# Side-chain swaps in a minibinder against Card1

The target was Card1, a CARF domain-containing protein; the sequence used may cover only one domain.

Target sequence: MEHRSKGMKIWITTVGKSVYAVVNTLWAACKEEGYIPERIYFIYNDEVKENLGRVKKIAKALVESYGAENPETIEIKAEETNFTEFAKKLGEIIKKEKALGNEVAVDMTPGRKFMSAFAMYSGVSKEVRYRADRIYYLHLSDFRYVDKAYPKIPFNKQKLYEMKRSLGILNDF

The starting binder was a 66-residue minibinder: EDEDYEEFLDYDDDGNYDFDKYLRRRNGGRYRERRNDSSYTDEEIILFIEFAREMDEVRERLRRRR

Predicted complex (target, then binder):
């Protein structure tokens, strides 16, 4: 059966202090994978709230440049020290979007280590309604480029992984 | 090979997209440079997105060759 785009493509990421830590993975997914989200969730806390407007504006422009016509950005507040709250909110977003028939990608690149752990865990959830379809990680092999826009980083110094494909994890069943 | 399209590609010495070179050409050489990407405004980053898309399109056209 031919792949049918039955719903929207969804992107879930966390907001950090660097715009590039947030947008570079999305940029790579758009360019290298053709994954162009129409709804983007930004999980944030008050310490980085001032960056929220920036990352929303830039991410919207980015997916629009790749052909999204009316992308939606959604802000989700989660306290940084409350990892249980983060895990619950991430799971609720995935459940909501999967119930609509949408494809869900989670960006595990930005944020704290526990956020990345819960992001990856969502990709292997035993319950399909809580299972993210894609887990993206942009690996930077040279830290001199940590604050550089994706196209200014040499392509041999960065590599986009879709972690489930990299690990041989199937999405069906 | 299409030499005309190669004139629109702005690469630095390392082969990465050279946004500052693009801005100089676009503005007739009157662009004041930034030393690092953390100092770019939101509007400059959005313009960089447009530049990167233009570069990708030119490169793809050159690859196809008919």

The target's site combined a helical face, including Y20, W27, I58, L62 and S65, with a loop running from D147 to F155. It also held the positively charged K31, R54, K57, K148 and K152.

All structures and changes in binding described here were computed, not measured. In each round, a script applied swaps to the best binder so far, called the working design. Residues below belong to the binder unless marked as the target's.

## Round 1: D42N, F48H, R53E, D56N

Against the working design, these swaps likely lost on binding by a wide margin. D42 and D56 had formed salt bridges with target R54 and K31, F48 had rested against the target loop, and R53 had hydrogen-bonded to the backbone of target S65. The variant could not be placed reliably. Neutral amides cannot form salt bridges, which may explain part of the loss.

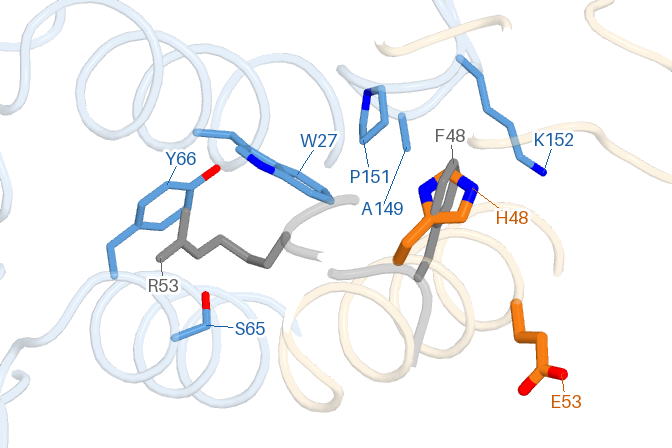
F48H and R53E, with old side chains in gray, new ones in orange, and target residues including W27, S65, Y66 and P151 in blue. Throughout, dashed lines are the polar contacts of just the one model drawn; the description keeps to bonds found in a majority of the models.

## Round 2: Y17Q, S38R, D42E, F48Q

The binder with these swaps was predicted to be a weaker hit than the working design. Its position on the target was uncertain. Y17 and F48 had both leaned on target P151, and polar glutamines probably covered that nonpolar ring less well. D42E kept its charge, while S38R added a positive one beside an already basic site.

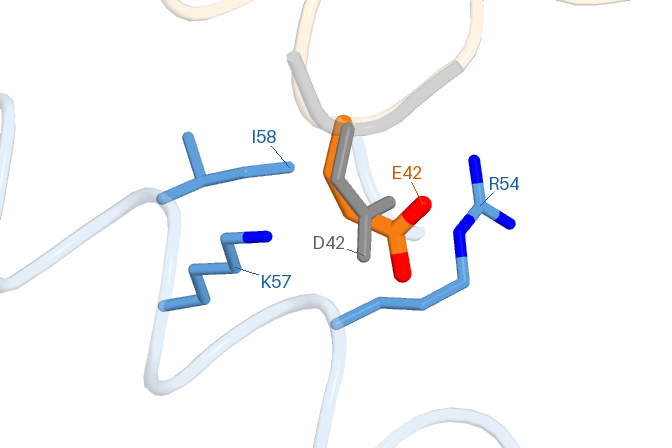
D42E with target R54, K57 and I58.

## Round 3: F48W, I49L, R53Y

The modelled grip of this variant loosened sharply, and no dependable arrangement emerged. I49 had fitted against target W27 and L62, with F48 at the target loop and R53 at target S65 and Y66. All the replacements offered ample hydrophobic surface, suggesting that shape or the arginine's polar character also mattered.

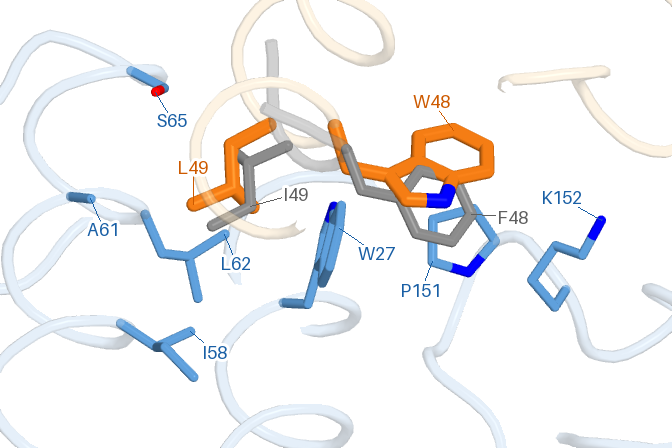
I49L and F48W with target W27, L62, P151 and K152.

## Round 4: D37S, Y40F, I46V

Carrying these swaps, the binder was severely impaired in predicted binding, and the starting sequence remained the working design. D37 had made a salt bridge with target K152 and hydrogen bonds with target Y20 and A149. Y40 had also hydrogen-bonded to target K152, and I46 had lain against target K57 and A61. The new contacts were unresolved, but removing a charge, a hydroxyl and some bulk plausibly undermined this network.

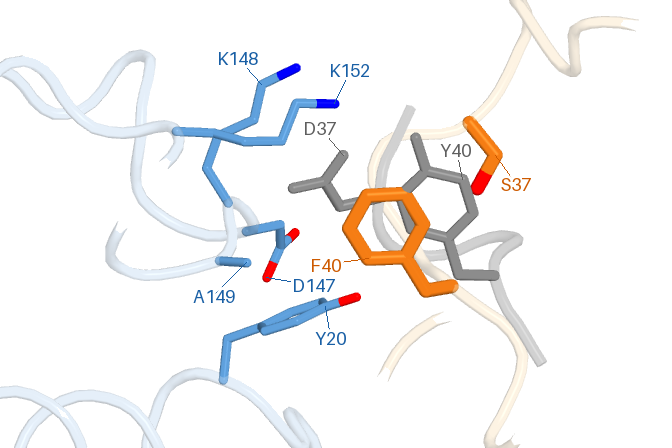
D37S and Y40F, laid onto the earlier design's pose, with target Y20, K148, A149 and K152.

## Round 5: N27Y, F48I, V58Y

Against the working design, this set likely won on binding, and it was carried forward. Where F48 had contacted target A149, P151 and K152, the smaller, branched I48 met target W27. F19 settled against target P151 and K152, R53 gained packing with target S65, and N16 lost its packing with target K152.

Positions 27 and 58 made no lasting contact before or after. F48I was thus the most plausible contributor, perhaps by making room for F19, but it was not tested alone.

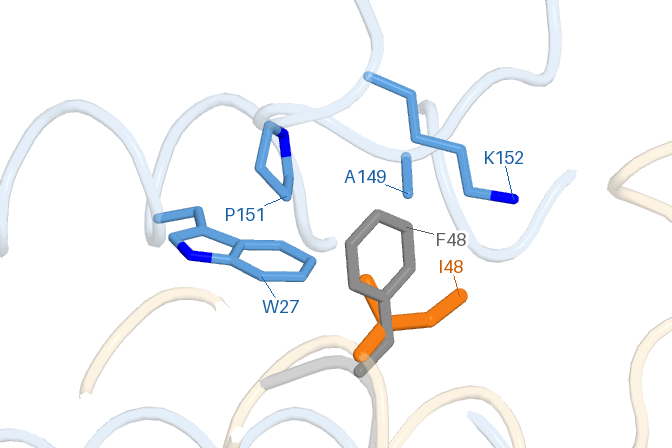
F48I with target W27, A149, P151 and K152.

## Round 6: N16L, D20Q

The binder with N16L and D20Q was a comparable hit in prediction, and was not adopted. N16 had grazed target I153 and P154, and L16 only grazed target P151 and F155. Q20 gave up the salt bridge from D20 to target K152, while D37 gained a backbone hydrogen bond with target D147. These changes may have offset each other.

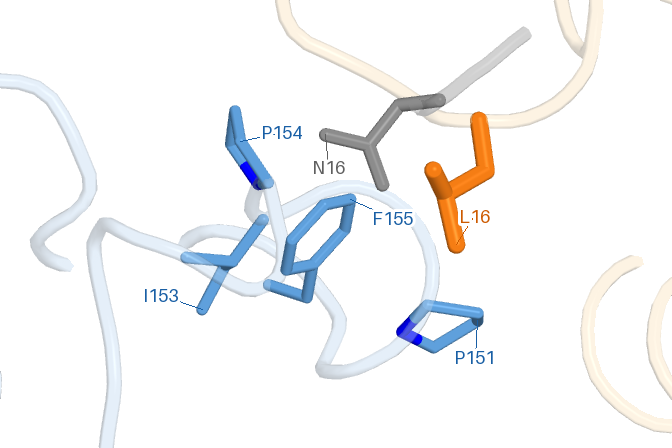
N16L with target P151, I153, P154 and F155.

## Round 7: N16L, R32E, R35E, L47D

The predicted grip of this variant tightened, and it became the working design. This time L16 nestled against target P154 and K152, whose ring and long aliphatic chain suit a leucine. E35 brushed target K148, while positions 32 and 47 stayed out of contact. E50 and R53 gained hydrogen bonds to target S65, although D20 lost its salt bridge.

The added negative charge may have complemented the basic site. Since N16L had also appeared in a tie, it could not take sole credit.

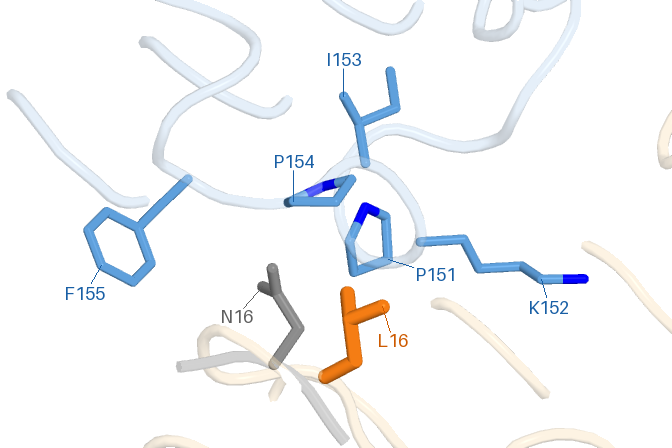
N16L with the target loop from P151 to F155.

## Round 8: E35L, S38F, A52G

Carrying these swaps, the binder was expected to bind far more weakly, and its placement was unreliable. A52 had sat against target P151; glycine removes that methyl group and tends to destabilize helices. E35 and S38 had only skimmed the target, and bulky hydrophobic replacements may have disturbed their loop.

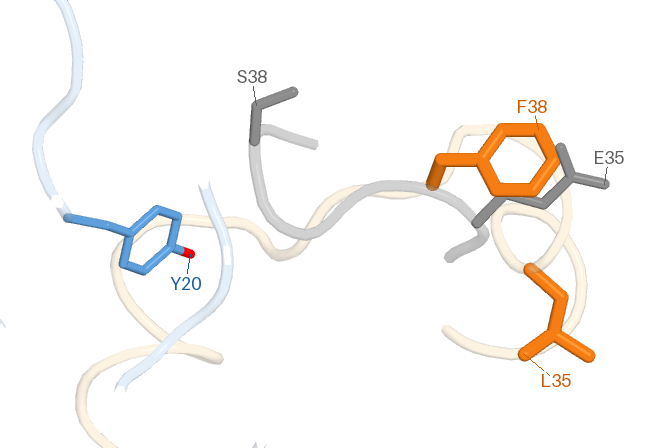
S38F and E35L, laid onto the earlier design's pose, with target Y20.

## Round 9: D37S, Y40I, I45A, R53K

Against the working design, this combination likely lost heavily on binding. It altered the D37 and Y40 links to target K152, shortened I45 where it had met target Y20 and I58, and replaced the arginine bonded to target S65. Without a trustworthy model of the complex, these effects could not be separated.

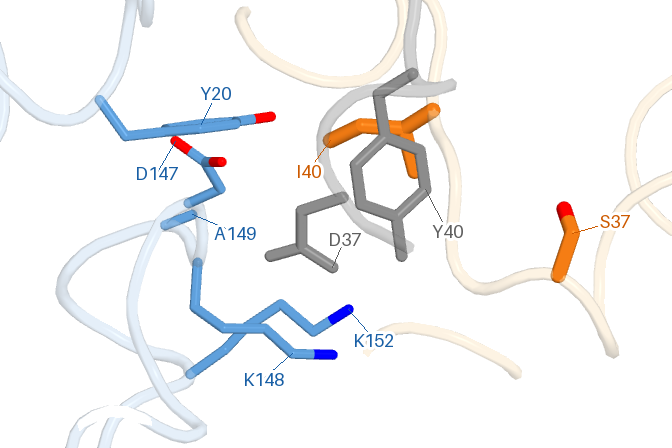
D37S and Y40I, laid onto the earlier design's pose, with target Y20, A149 and K152.

## Round 10: L16F, D37S, I45V

The binder with these swaps was computed to be a far weaker hit. It shifted on the target, with F16 reaching target K31, Y150, P151 and F155. V45 still met target Y20 and I58, but S37 kept none of the aspartate's contacts. Y40 traded its hydrogen bonds for packing, and F19 left target K152. A restored salt bridge from D20 to that lysine evidently did not compensate. Losing D37 was a plausible cause, though the larger F16 could also have driven the shift.

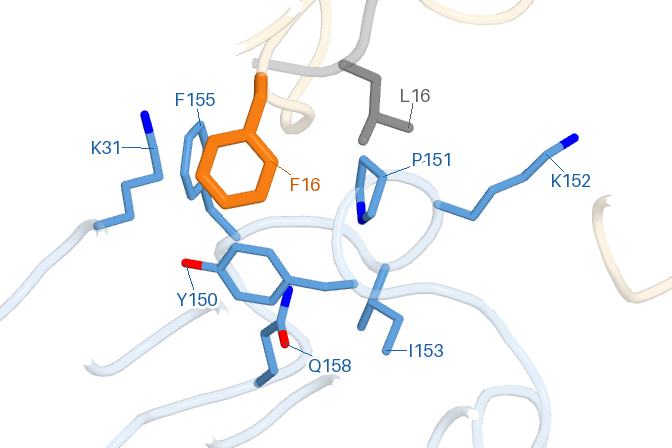
L16F with target K31, Y150, P151 and F155.

## Round 11: D10N, Y22F, S39E

The modelled grip of this variant tightened, and all three swaps were kept. None of these positions held a persistent target contact before or after, and net charge was unchanged. The contacts did not explain the gain.

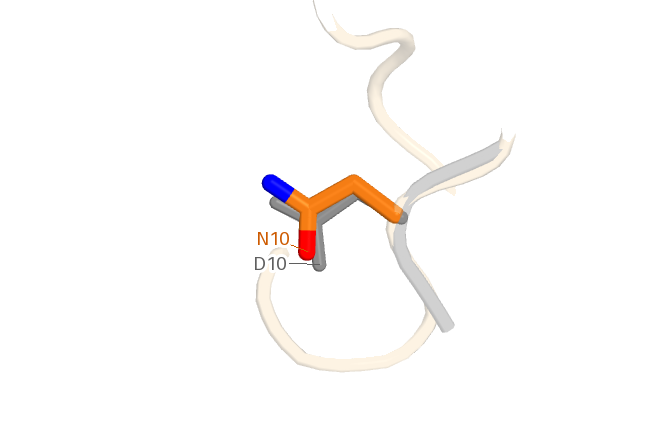
D10N, with no target residue close enough to draw.

## Round 12: R30D, N36Q

Carrying R30D and N36Q, the binder improved in predicted binding and became the working design. Q36 dropped the faint contact N36 had made with target K148, and position 30 remained off the interface. Direct contacts offered no explanation, though turning a base into an acid may have strengthened long-range attraction to the site.

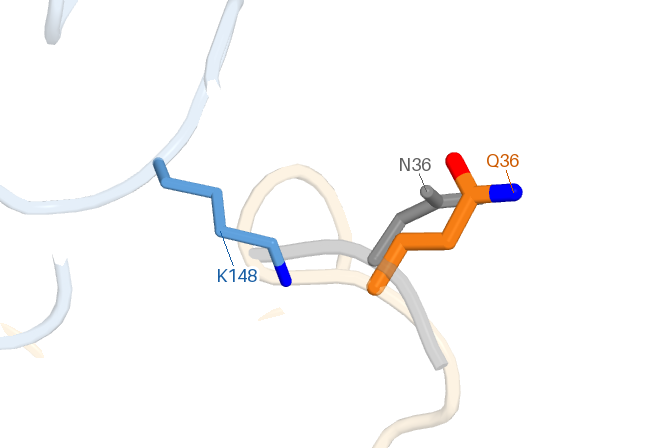
N36Q with target K148.

## Round 13: D4N, L16H, E44I, E50R

Against the working design, these swaps likely lost on binding. H16 retained the leucine's partners, adding target I153 and a hydrogen bond to the backbone of target K152, and I46 reached target I58. However, R50 lost the glutamate's hold on target S65, and R53 lost a hydrogen bond there too. Positions 4 and 44 made no regular contact. The thinner network at target S65, or the binder's reduced negative charge, may have outweighed the gains.

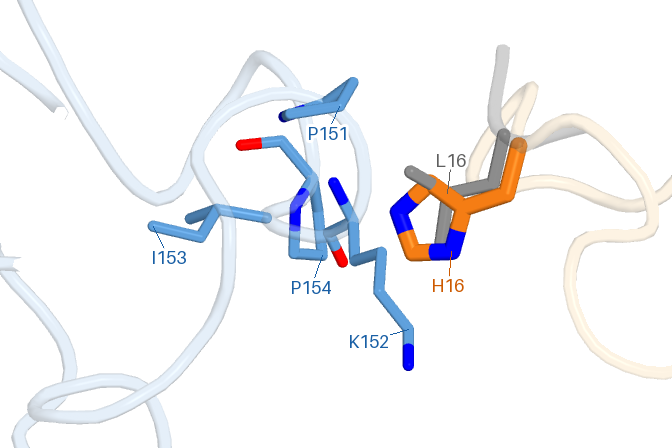
L16H with target P151, K152, I153 and P154.

## Round 14: I45A, I48L, R59D

The binder with these swaps was predicted to be a much weaker hit, with no convincing bound position. Alanine probably could not fill the space I45 had occupied against target Y20 and I58, and leucine changed the branching presented to target W27. R59 had not been engaging the target in the working design.

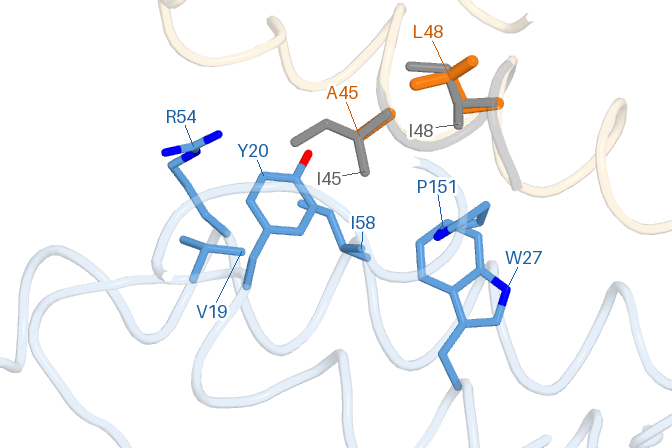
I45A and I48L with target Y20, W27, I58 and P151.

## Round 15: D37G, I48Y, I49V, D56E

The computed grip of this variant loosened greatly, leaving its contacts uncertain. Glycine removed the acid paired with target K152, the swaps at 48 and 49 reshaped the surface facing target W27, and D56E lengthened the partner of target K31. Any of these could have contributed.

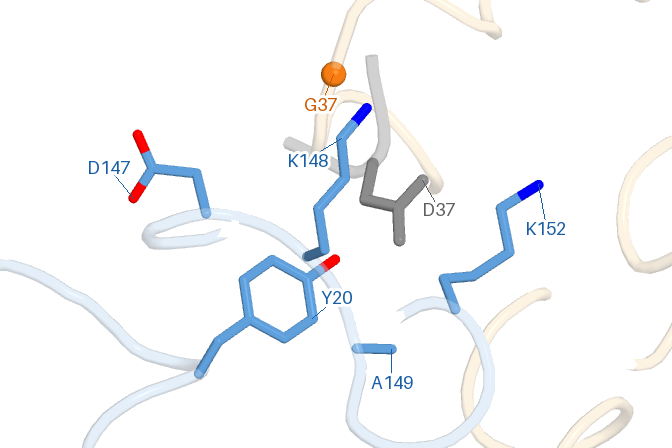
D37G with target Y20, K148, A149 and K152.

## Round 16: D2E, L23F

Carrying D2E and L23F, the binder was impaired in predicted binding, and neither swap was kept. Neither position engaged the target before or after, yet D42 lost a salt bridge with target K57, and E50 and R53 lost hydrogen bonds to target S65. An indirect effect through the binder's fold was one possibility.

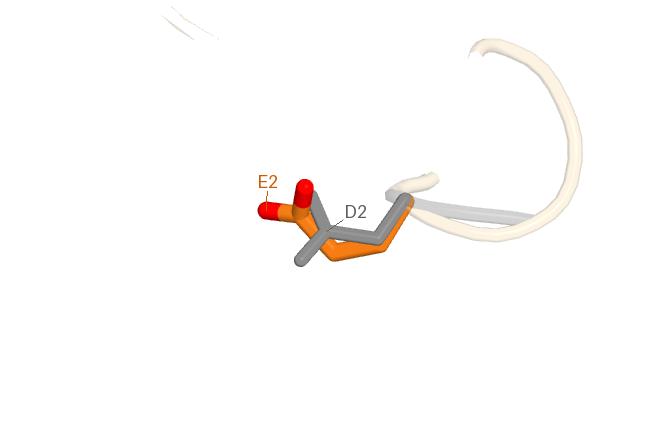
D2E, with no target residue near enough to show.

## The resulting design and what the target wanted

The best design came from round 12 and combined the swaps of rounds 5, 7, 11 and 12. It was predicted to bind far better than the start, with a confidently modelled interface.

Final sequence: EDEDYEEFLNYDDDGLYDFDKFLRRRYGGDYEEREQDSEYTDEEIIDIIEFAREMDEYRERLRRRR

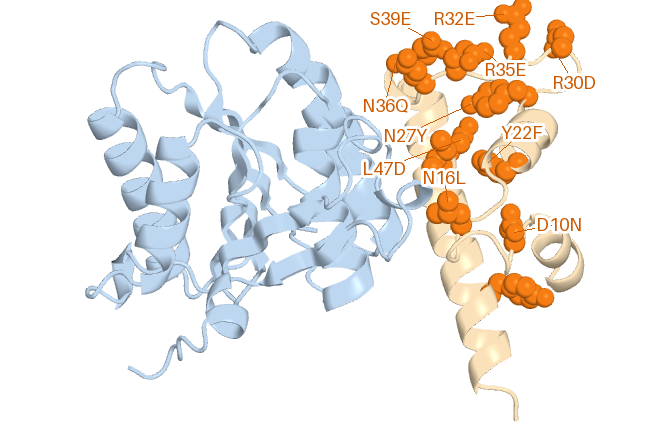
The whole final complex, with the target in pale blue, the binder in pale orange and side chains that differ from the start as orange spheres.

The predictions favored isoleucines at binder positions 45, 46, 48 and 49, covering target Y20, W27, I58, A61 and L62. Nonpolar L16, F19 and A52 covered the target loop around P151 and P154. Among polar contacts, they favored an aspartate at 37 and a tyrosine at 40 for target K152, acids at 42, 43 and 56 for target R54, K57 and K31, and E50 with R53 for target S65. Extra acids in the binder's loop from 30 to 39 accompanied several predicted gains.

The changes to avoid, by the same predictions, were replacing D37, shrinking I45, reshaping I48 or I49, and weakening the hydrogen bonds to target S65. Because swaps always came in groups, each of these preferences remained an inference.